User: The site on this target centers on a helix cysteine, presumably the catalytic one, since the protein is Prp, the cysteine protease that processes a ribosomal protein. Here are the target and the nanobody that starts as the working design, both numbered sequentially along the chain.

Target, Prp: MIKVKLTKNNNYYKRIIITGHANYDDFGKDIVCAAVSSTVITSVNSCLTIDNESISYEDKNGLDIKVLKDDEVTTKIINVMITNLYELEKAYPKNIKIKEENNE
Starting nanobody: EVQLVESGGGLVQAGGSLRLFCAASGFTVSDYDMAWLRQAPGKRREWVALIDYDGNTKYADSVKDRFTISRDNAKNTVSLQMNSLKPEDTAIYFCARVFLDAVPLWGQGTQVTVSS

Co-folded model of the target and the binder:
Amino acid sequence: MIKVKLTKNNNYYKRIIITGHANYDDFGKDIVCAAVSSTVITSVNSCLTIDNESISYEDKNGLDIKVLKDDEVTTKIINVMITNLYELEKAYPKNIKIKEENNE
Amino acid sequence: EVQLVESGGGLVQAGGSLRLFCAASGFTVSDYDMAWLRQAPGKRREWVALIDYDGNTKYADSVKDRFTISRDNAKNTVSLQMNSLKPEDTAIYFCARVFLDAVPLWGQGTQVTVSS
């Protein structure tokens, strides 16, 4: 199962942690893993290409994204990423689980 | 500098065995999903074996029960034990660092040739 942990502060996502594996199909054929990685890699690269200080990430044992700025462009890219992850969870509920925490 | 270096390839007779090694530098292999892939001339690249960061292993049907992926965290290496080799196993074998079926990092590859 891919586990997504979202941390929100004052209506802004501040941290996205992705761990685990979908176990939907064999490696190289796992469309759920491929969909998640494509969504997240594209969003991370988009943020960093526009502003290399907008986010940081660590990729040990999965992926840990810290959102460092709350400007309009960064917020929109991150919100679209999270919307797409929720759509994937709805399509593959046995393989993806999203948990949201509010650290107000 | 982050890199992967494969070794252990060569020429072997059908039915023989060969062990491939992948040395990682600049990162710790146990923190990542690691895989072996191969590409035969004129064919598309295919997955062979994967070990995830939790230590779970997966294999392509074509190599199941003949190949074994493992890692040595003390030496920071991943290896592929290949037994009962067949001419169709002839390919360039690549070590890869994987993120959810994406491949952000590749090695240079090592040639394996199985003669009949």
């Amino acid at each position: 199962m891919i586990k997504v942990k979202l941390t929100k502060n004052n209506n802004y996502y501040k941290r996205i942690i992705i761990t685990g594996h979908a176990n939907y199909d064999d490696f190289g054929k796992d469309i759920v893993c491929a969909a998640v990685s494509s969504t997240v890699i594209t969003s991370v690269n988009s943020c960093l290409t526009i502003d290399n200080e907008s986010i940081s990430y660590e990729d040990k044992n999965g992926l840990d994204i810290k959102v460092l700025k709350d400007d309009e462009v960064t917020t929109k890219i991150i919100n679209v990423m999270i919307t797409n992850l929720y759509e994937l969870e709805k399509a593959y509920p046995k393989n993806i689980k999203i948990k949201e925490e509010n650290n107000e | 500098e982050v890199q992967l270096v494969e070794s252990g390839g060569g020429l072997v007779q059908a039915g023989g065995s060969l062990r491939l090694f992948c040395a990682a530098s600049g990162f710790t292999v146990s923190d990542y999903d690691m895989a072996w892939l191969r590409q035969a001339p004129g064919k598309r690249r295919e997955w062979v074996a994967l070990i995830d960061y939790d230590g779970n292993t997966k294999y392509a049907d074509s190599v199941k029960d003949r190949f074994t992926i493992s890692r040595d965290n003390a030496k920071n290496t991943v290896s592929l034990q290949m037994n009962s080799l067949k001419p169709e196993d002839t390919a360039i074998y690549f070590c890869a660092r994987v993120f959810l079926d994406a491949v952000p990092l590749w090695g240079q590859g090592t040639q394996v040739t199985v003669s009949s």

How does the nanobody meet that cysteine?

Reply: Through CDR3. Binder Asp101 and Leu100 both pack on target Cys33; Asp101 also bonds to the backbone of Gly28 and Asp30, and Leu100 fills a pocket of Ile2, His21, Val36 and Ser37. CDR1 and CDR2 hold the loop around target Lys60 and Asn61. Structures and outcomes alike are computed predictions, and no experiment has checked them.

User: Take the mutant Y53L + D101T, one edit in CDR2 and one in CDR3. What happens?

Reply: Predicted affinity falls sharply, and the working design stays. Tyr53 had packed on target Asn61 and bonded to its backbone, while Asp101 held Cys33, Phe27 and the Gly28 and Asp30 backbone. The mutant's pose is too uncertain to show what replaces them. Leucine has no polar group to renew the Asn61 bond, which may contribute, but the two edits can't be separated.

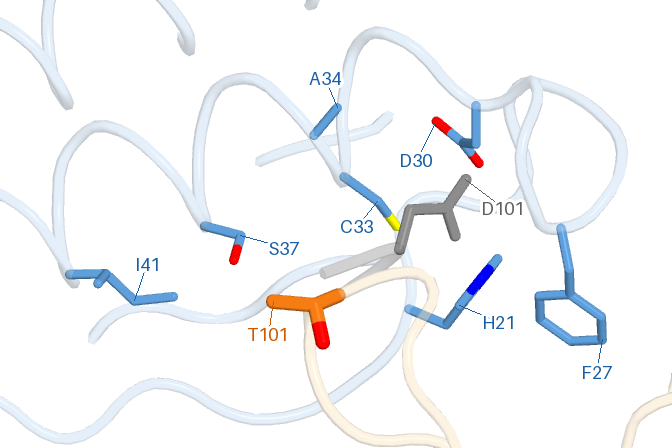
Close-up of D101T, old side chain gray and new one orange, near target Phe27, Asp30 and Cys33 in blue. Each close-up shows one of several predicted models, with close polar atoms joined by dashes; only those that persist from model to model count as bonds in the text.

User: And D52S + D101Y, again pairing CDR2 with CDR3?

Reply: This one drops a long way in predicted affinity, so it is set aside. Asp52 had no steady contact with the target, whereas Asp101 had the Cys33 and Gly28 contacts just described. No reliable new pose emerges, so the contacts don't explain the fall or say which edit matters more.

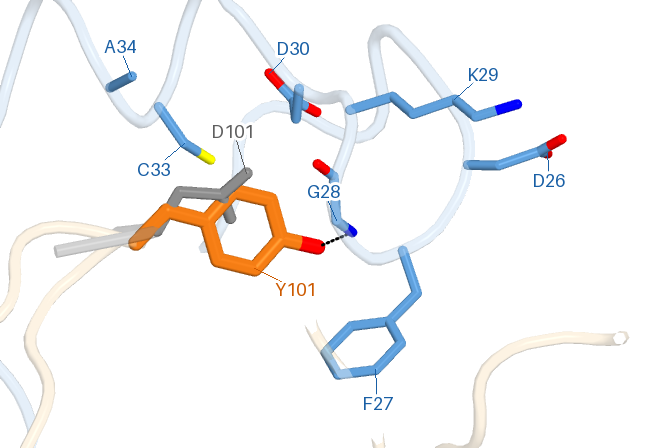
Close-up of D101Y beside target Phe27, Gly28, Asp30 and Cys33.

User: What if D101Y comes with T28D, at the start of CDR1, instead?

Reply: Again a large predicted fall, and the working design is unchanged. Thr28 makes no steady contact, so the known interface at stake is that of Asp101. The binder's placement is once more unresolved. Tyr101 is common to both mutants, but neither tests it alone.

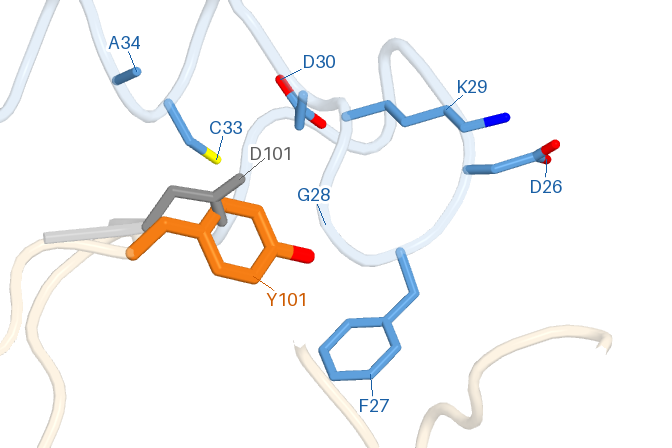
Close-up of D101Y, here paired with T28D, beside target Phe27, Lys29, Asp30 and Cys33.

User: Consider three edits together: L50E and K58V in CDR2, and L100V in CDR3.

Reply: Predicted affinity falls sharply; the working design stays. Leu50 packed on target Phe27, Lys58 packed there too and bonded to Asn23, and Leu100 filled the pocket by Cys33. What the new side chains do can't be read with confidence. A plausible inference is that glutamate puts a charge against greasy Phe27, though any of the three edits could be to blame.

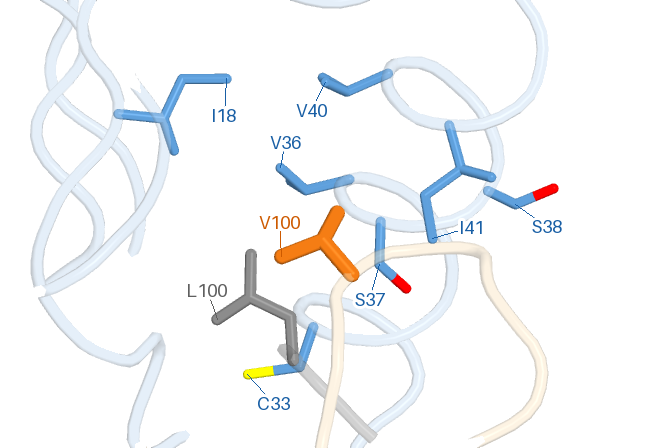
Close-up of L100V, laid onto the earlier design's pose, near target Cys33, Val36 and Ser37.

User: Now D101E + A102I, neighbors in CDR3. Does the longer acid matter?

Reply: Predicted affinity rises, and this mutant becomes the working design. Glu101 keeps its place on Phe27 and Cys33 and its bond to the Gly28 backbone, and adds packing on Gly28, Asp30 and Ala34, though the bond to the Asp30 backbone goes. Ile102 packs on target Ile41, which Ala102 only grazed. Asp52 also gains a contact with His21. Extra reach at 101 and extra greasy surface at 102 may both help; the pair doesn't say which counts more.

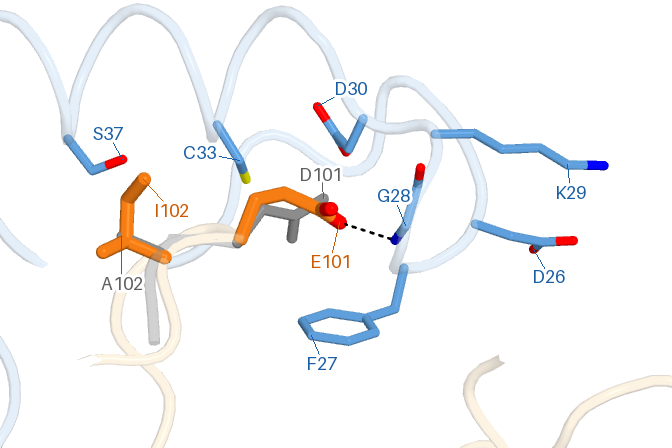
Close-up of D101E and A102I near target Phe27, Gly28, Cys33 and Ser37.

User: On that background, try K58Y + E101Y, two tyrosines facing the site.

Reply: A steep predicted fall, so Lys58 and Glu101 remain. Lys58 had bonded to target Asn23, and Glu101 had covered Phe27, Cys33 and Ala34. The model doesn't settle on where the tyrosines go, so the contacts offer no explanation.

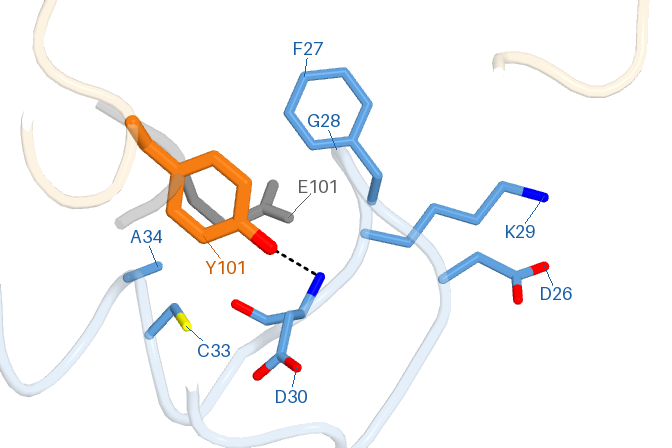
Close-up of E101Y beside target Phe27, Gly28, Asp30 and Cys33.

User: What about D31R + Y32W in CDR1, with V98I at the start of CDR3?

Reply: Predicted affinity falls sharply, and none of the three is carried forward. Asp31 packed on target Lys60 and paired backbone to backbone with Asn61; Tyr32 bonded to Asp59; Val98 packed on Phe27. The new arrangement is unresolved. Arginine would set a positive charge against Lys60, a likely handicap, but its share of the loss is unknown.

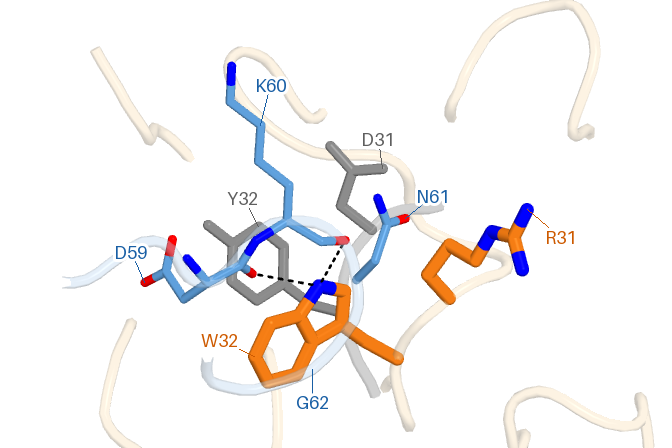
Close-up of Y32W and D31R by target Asp59, Lys60 and Asn61.

User: And T57I + E101Y, one from CDR2 and one from CDR3?

Reply: Down sharply again in predicted affinity; the working design holds. Thr57 has no steady target contact, while Glu101 is the residue lying over Phe27 and Cys33. With no dependable pose for the mutant, the cause stays open.

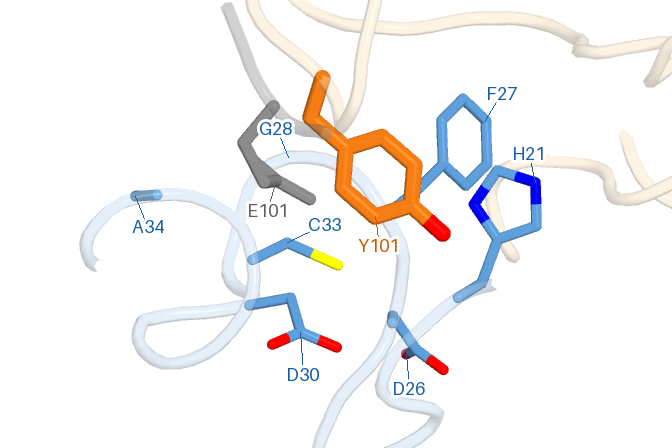
Close-up of E101Y, here paired with T57I, near target Phe27, Asp30 and Cys33.

User: How does D33Q + V98N fare, with edits in CDR1 and CDR3?

Reply: Badly: a large predicted fall, with no change to the working design. Asp33 had packed on and bonded to target His21, and Val98 had packed on Phe27. Neither replacement can be placed reliably. Asparagine is more polar than valine and so probably suits Phe27 less, though D33Q may be equally responsible.

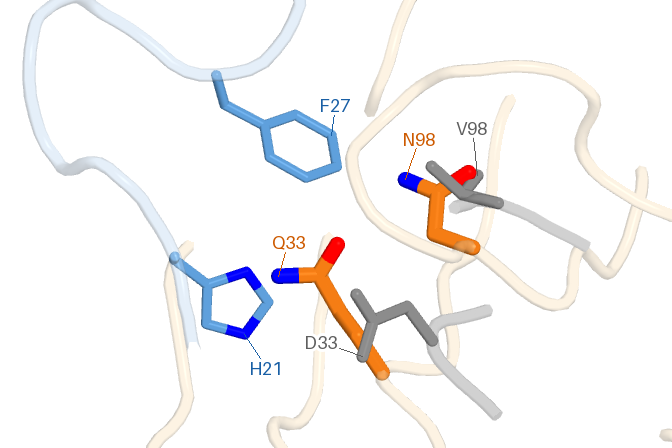
Close-up of D33Q and V98N near target His21 and Phe27.

User: Try Y53Q + E101T, swapping two larger side chains for smaller ones.

Reply: Predicted affinity falls sharply, and both original residues stay. Tyr53 was packing on Asn61 and bonding to the backbone of Gly20 and Asn61; Glu101 was bonded to the Gly28 backbone and packed around Cys33. The mutant's contacts are too uncertain to list. Threonine is shorter than glutamate and may not span the same surface, but Y53Q confounds that reading.

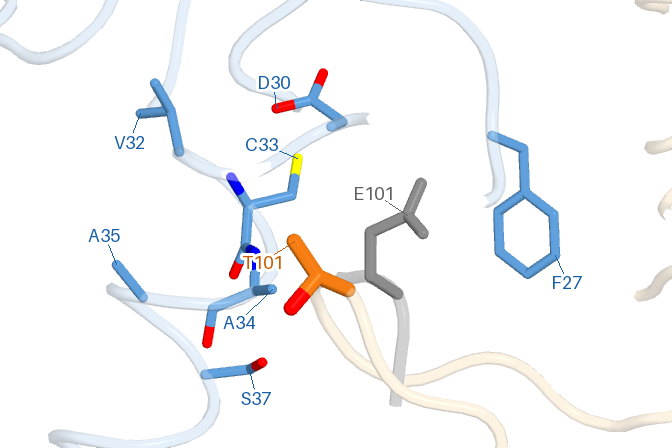
Close-up of E101T, laid onto the earlier design's pose, near target Phe27, Asp30, Cys33 and Ala34.

User: Then Y53L + V98A, again across CDR2 and CDR3?

Reply: Another large drop in predicted affinity; the working design stands. At stake are Tyr53's bonds to the Gly20 and Asn61 backbone and Val98's packing on Phe27. The model gives no trustworthy new pose. Leucine can't make the side-chain hydrogen bonds of tyrosine, which fits the fall, yet alanine's smaller surface could contribute too.

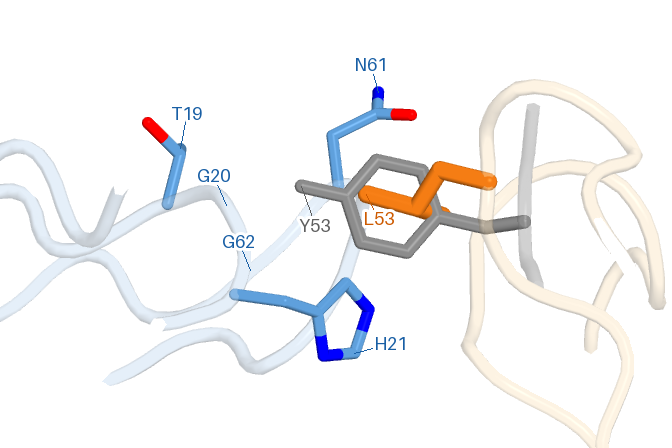
Close-up of Y53L near target Gly20, His21, Asn61 and Gly62.

User: Take T57I + I102A, which returns position 102 to its starting residue.

Reply: Predicted affinity rises, so the working design now carries Ile57 and Ala102, with Glu101 kept. The contacts don't account for it: Ile57 still touches nothing steadily, Ala102 merely grazes Ser37 and Ile41 where Ile102 had packed on Ile41, and Leu100 loses its packing on Ser37. The gain belongs to the pair, and large bulk at 102 is evidently not essential.

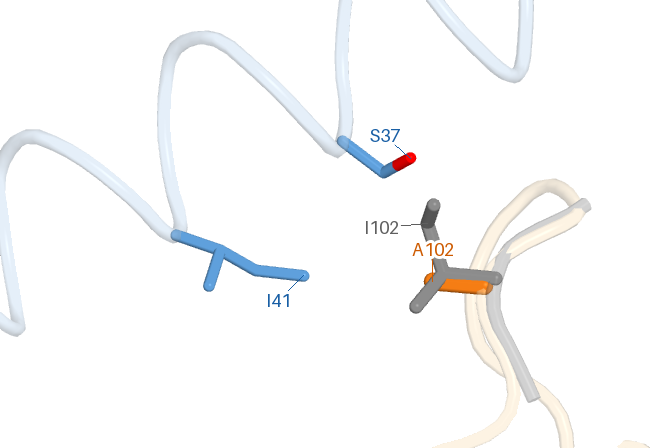
Close-up of I102A beside target Ser37 and Ile41.

User: With Ile57 and Ala102 in place, what does K58Y + E101Y do now?

Reply: Predicted affinity still falls sharply, but this time the pose can be read. Tyr58 keeps Phe27 and loses the bond to Asn23. Tyr101 stays on Phe27, Gly28 and Asp30 and bonds to the backbone of Gly28 and Asp30, but no longer packs on Cys33 or Ala34. That lost cover near the cysteine may be part of the reason. The working design keeps Lys58 and Glu101.

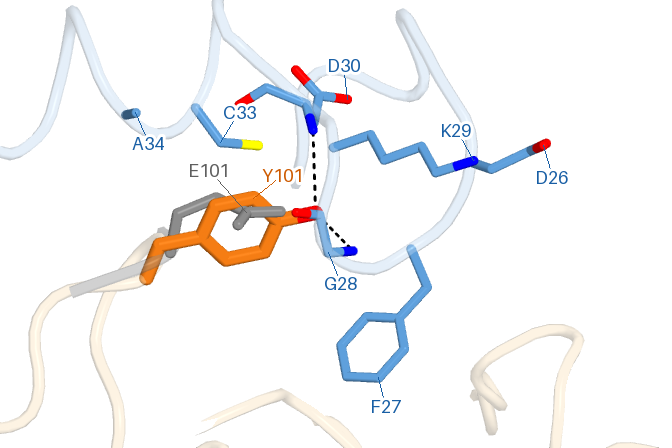
Close-up of E101Y on the newer background, near target Phe27, Asp30, Cys33 and Ala34.

User: And Y53H + Y59D, both in CDR2?

Reply: A large predicted fall, and neither edit is kept. His53 retains packing on target Asn61 but loses His21, Gly62 and the bonds to the Gly20 and Asn61 backbone. Asp59 loses the light touch Tyr59 had on Phe27, and binder Asp33 and Asp52 come away from His21. Histidine is smaller than tyrosine, which may explain the thinner contact at 53, though Y59D came along with it.

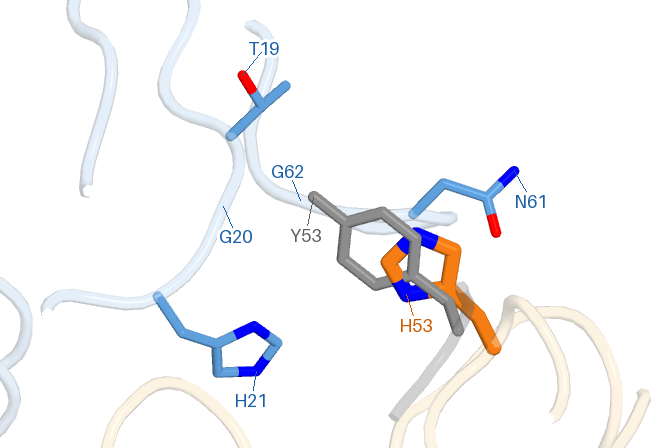
Close-up of Y53H near target Gly20, His21, Asn61 and Gly62.

User: Now E101Y + P104L, both in CDR3. Does the partner change anything?

Reply: Yes: predicted affinity rises, and both edits enter the working design. Tyr101 now keeps all of Glu101's packing, including Cys33 and Ala34, and its side chain bonds to the backbone of Gly28, Lys29 and Asp30; its own backbone bonds to Ser37. Leu104 packs on target Asp59, which Pro104 did not reach. Asp31 gains a salt bridge with Lys60, while Tyr32 loses its bond to Asp59 and Asp33 leaves His21. A large aromatic with a polar tip seems to suit this spot when it stays over the cysteine, but E101Y fell with other partners, so the credit is shared.

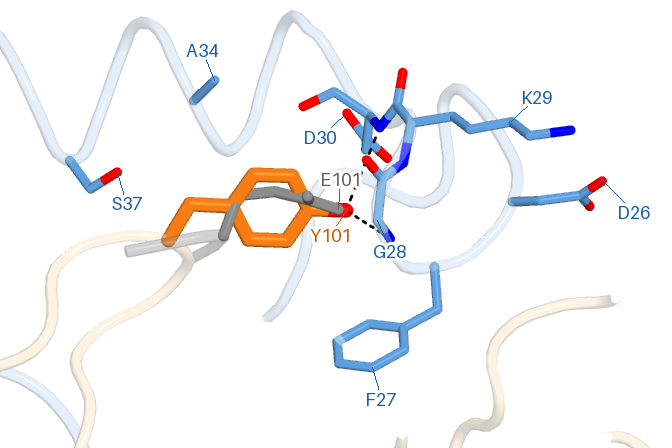
Close-up of E101Y, here paired with P104L, near target Phe27, Gly28, Asp30 and Ser37.

User: Y32W + Y101F then: one larger ring in CDR1, and one missing hydroxyl in CDR3?

Reply: Predicted affinity falls sharply, so both tyrosines stay. Tyr32 packed on target Asp59 and Lys60, and Tyr101 made the contacts just listed. The mutant has no dependable pose. Phenylalanine can't make the side-chain hydrogen bonds to the Gly28, Lys29 and Asp30 backbone, a probable cost, though Y32W may add its own.

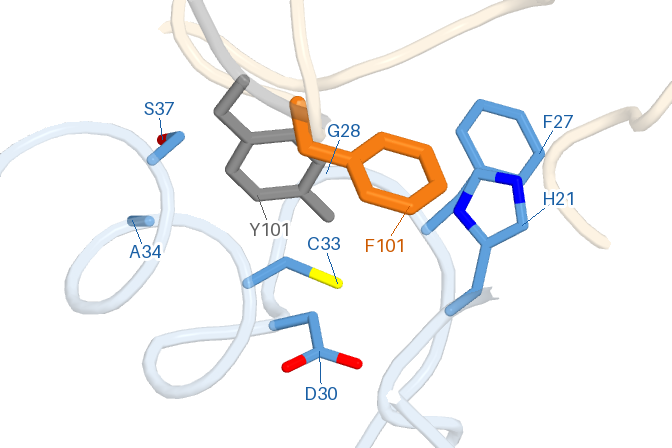
Close-up of Y101F near target Phe27, Gly28, Asp30 and Cys33.

User: Consider three CDR2 edits, D52S + N56G + K58Y.

Reply: Predicted affinity rises, and all three are carried forward. Ser52 grazes His21 just as Asp52 did, and position 56 touches nothing steadily either way. Tyr58 gives up Lys58's bond to Asn23 but still packs on His21 and Phe27. Asp33 regains its bond to His21, and Tyr53 gains Gly62 and a bond to the Gly20 backbone. An aromatic ring is a reasonable match for His21 and Phe27, yet K58Y fell in earlier company, so the gain belongs to the set.

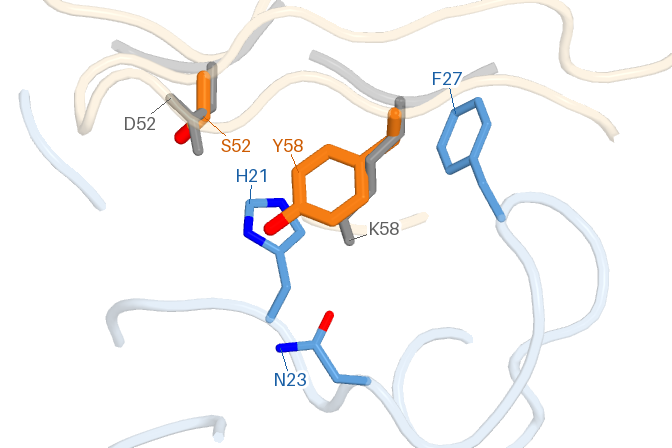
Close-up of K58Y and D52S near target His21, Asn23 and Phe27.

User: Which design is the overall best, and how does it compare with the start?

Reply: It is this latest mutant, with predicted affinity far above the start. It carries D52S, N56G, T57I, K58Y, D101Y and P104L.

Overall best nanobody: EVQLVESGGGLVQAGGSLRLFCAASGFTVSDYDMAWLRQAPGKRREWVALISYDGGIYYADSVKDRFTISRDNAKNTVSLQMNSLKPEDTAIYFCARVFLYAVLLWGQGTQVTVSS

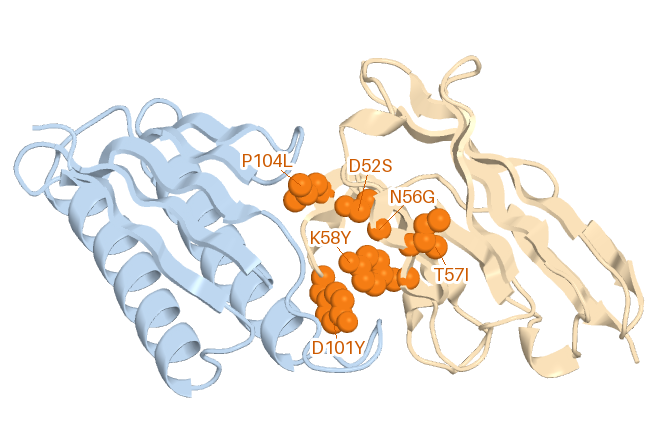
The whole complex, target pale blue and binder pale orange, with side chains that differ from the start as orange spheres.

User: So what does this target want from a binder?

Reply: The predictions favor a CDR3 that covers Cys33. Position 101 carries much of that: a long acid served, and tyrosine did better once P104L came with it, reaching Phe27, Ala34 and the Gly28 to Asp30 backbone. Threonine and phenylalanine fell there, though always with partners. Leu100 and Phe99 supply greasy packing around Ile2, Val36 and Ile41; Phe99 was never varied, and L100V was tried only within a losing trio. At 98, keep valine against Phe27, since isoleucine, asparagine and alanine all sat in mutants that fell.

Around the Lys60 loop, the predictions favor tyrosine at 53, where leucine, glutamine and histidine all came with losses, and an acid at 31 facing Lys60. Tyr32 packs on Asp59 and Lys60, and tryptophan there never appeared in a gain. Arg97, never varied, pairs with Asp59. Asp33 suits His21, and Tyr58 can cover His21 and Phe27 in the right company.

What to avoid is a positive charge facing Lys60, an acid against Phe27, and small or purely greasy replacements for tyrosines that hydrogen-bond to the target's backbone. Most edits came in groups, so these are leanings rather than rules. The clearest lesson is that partners matter: the same tyrosine at 101 fell in one setting and rose in another.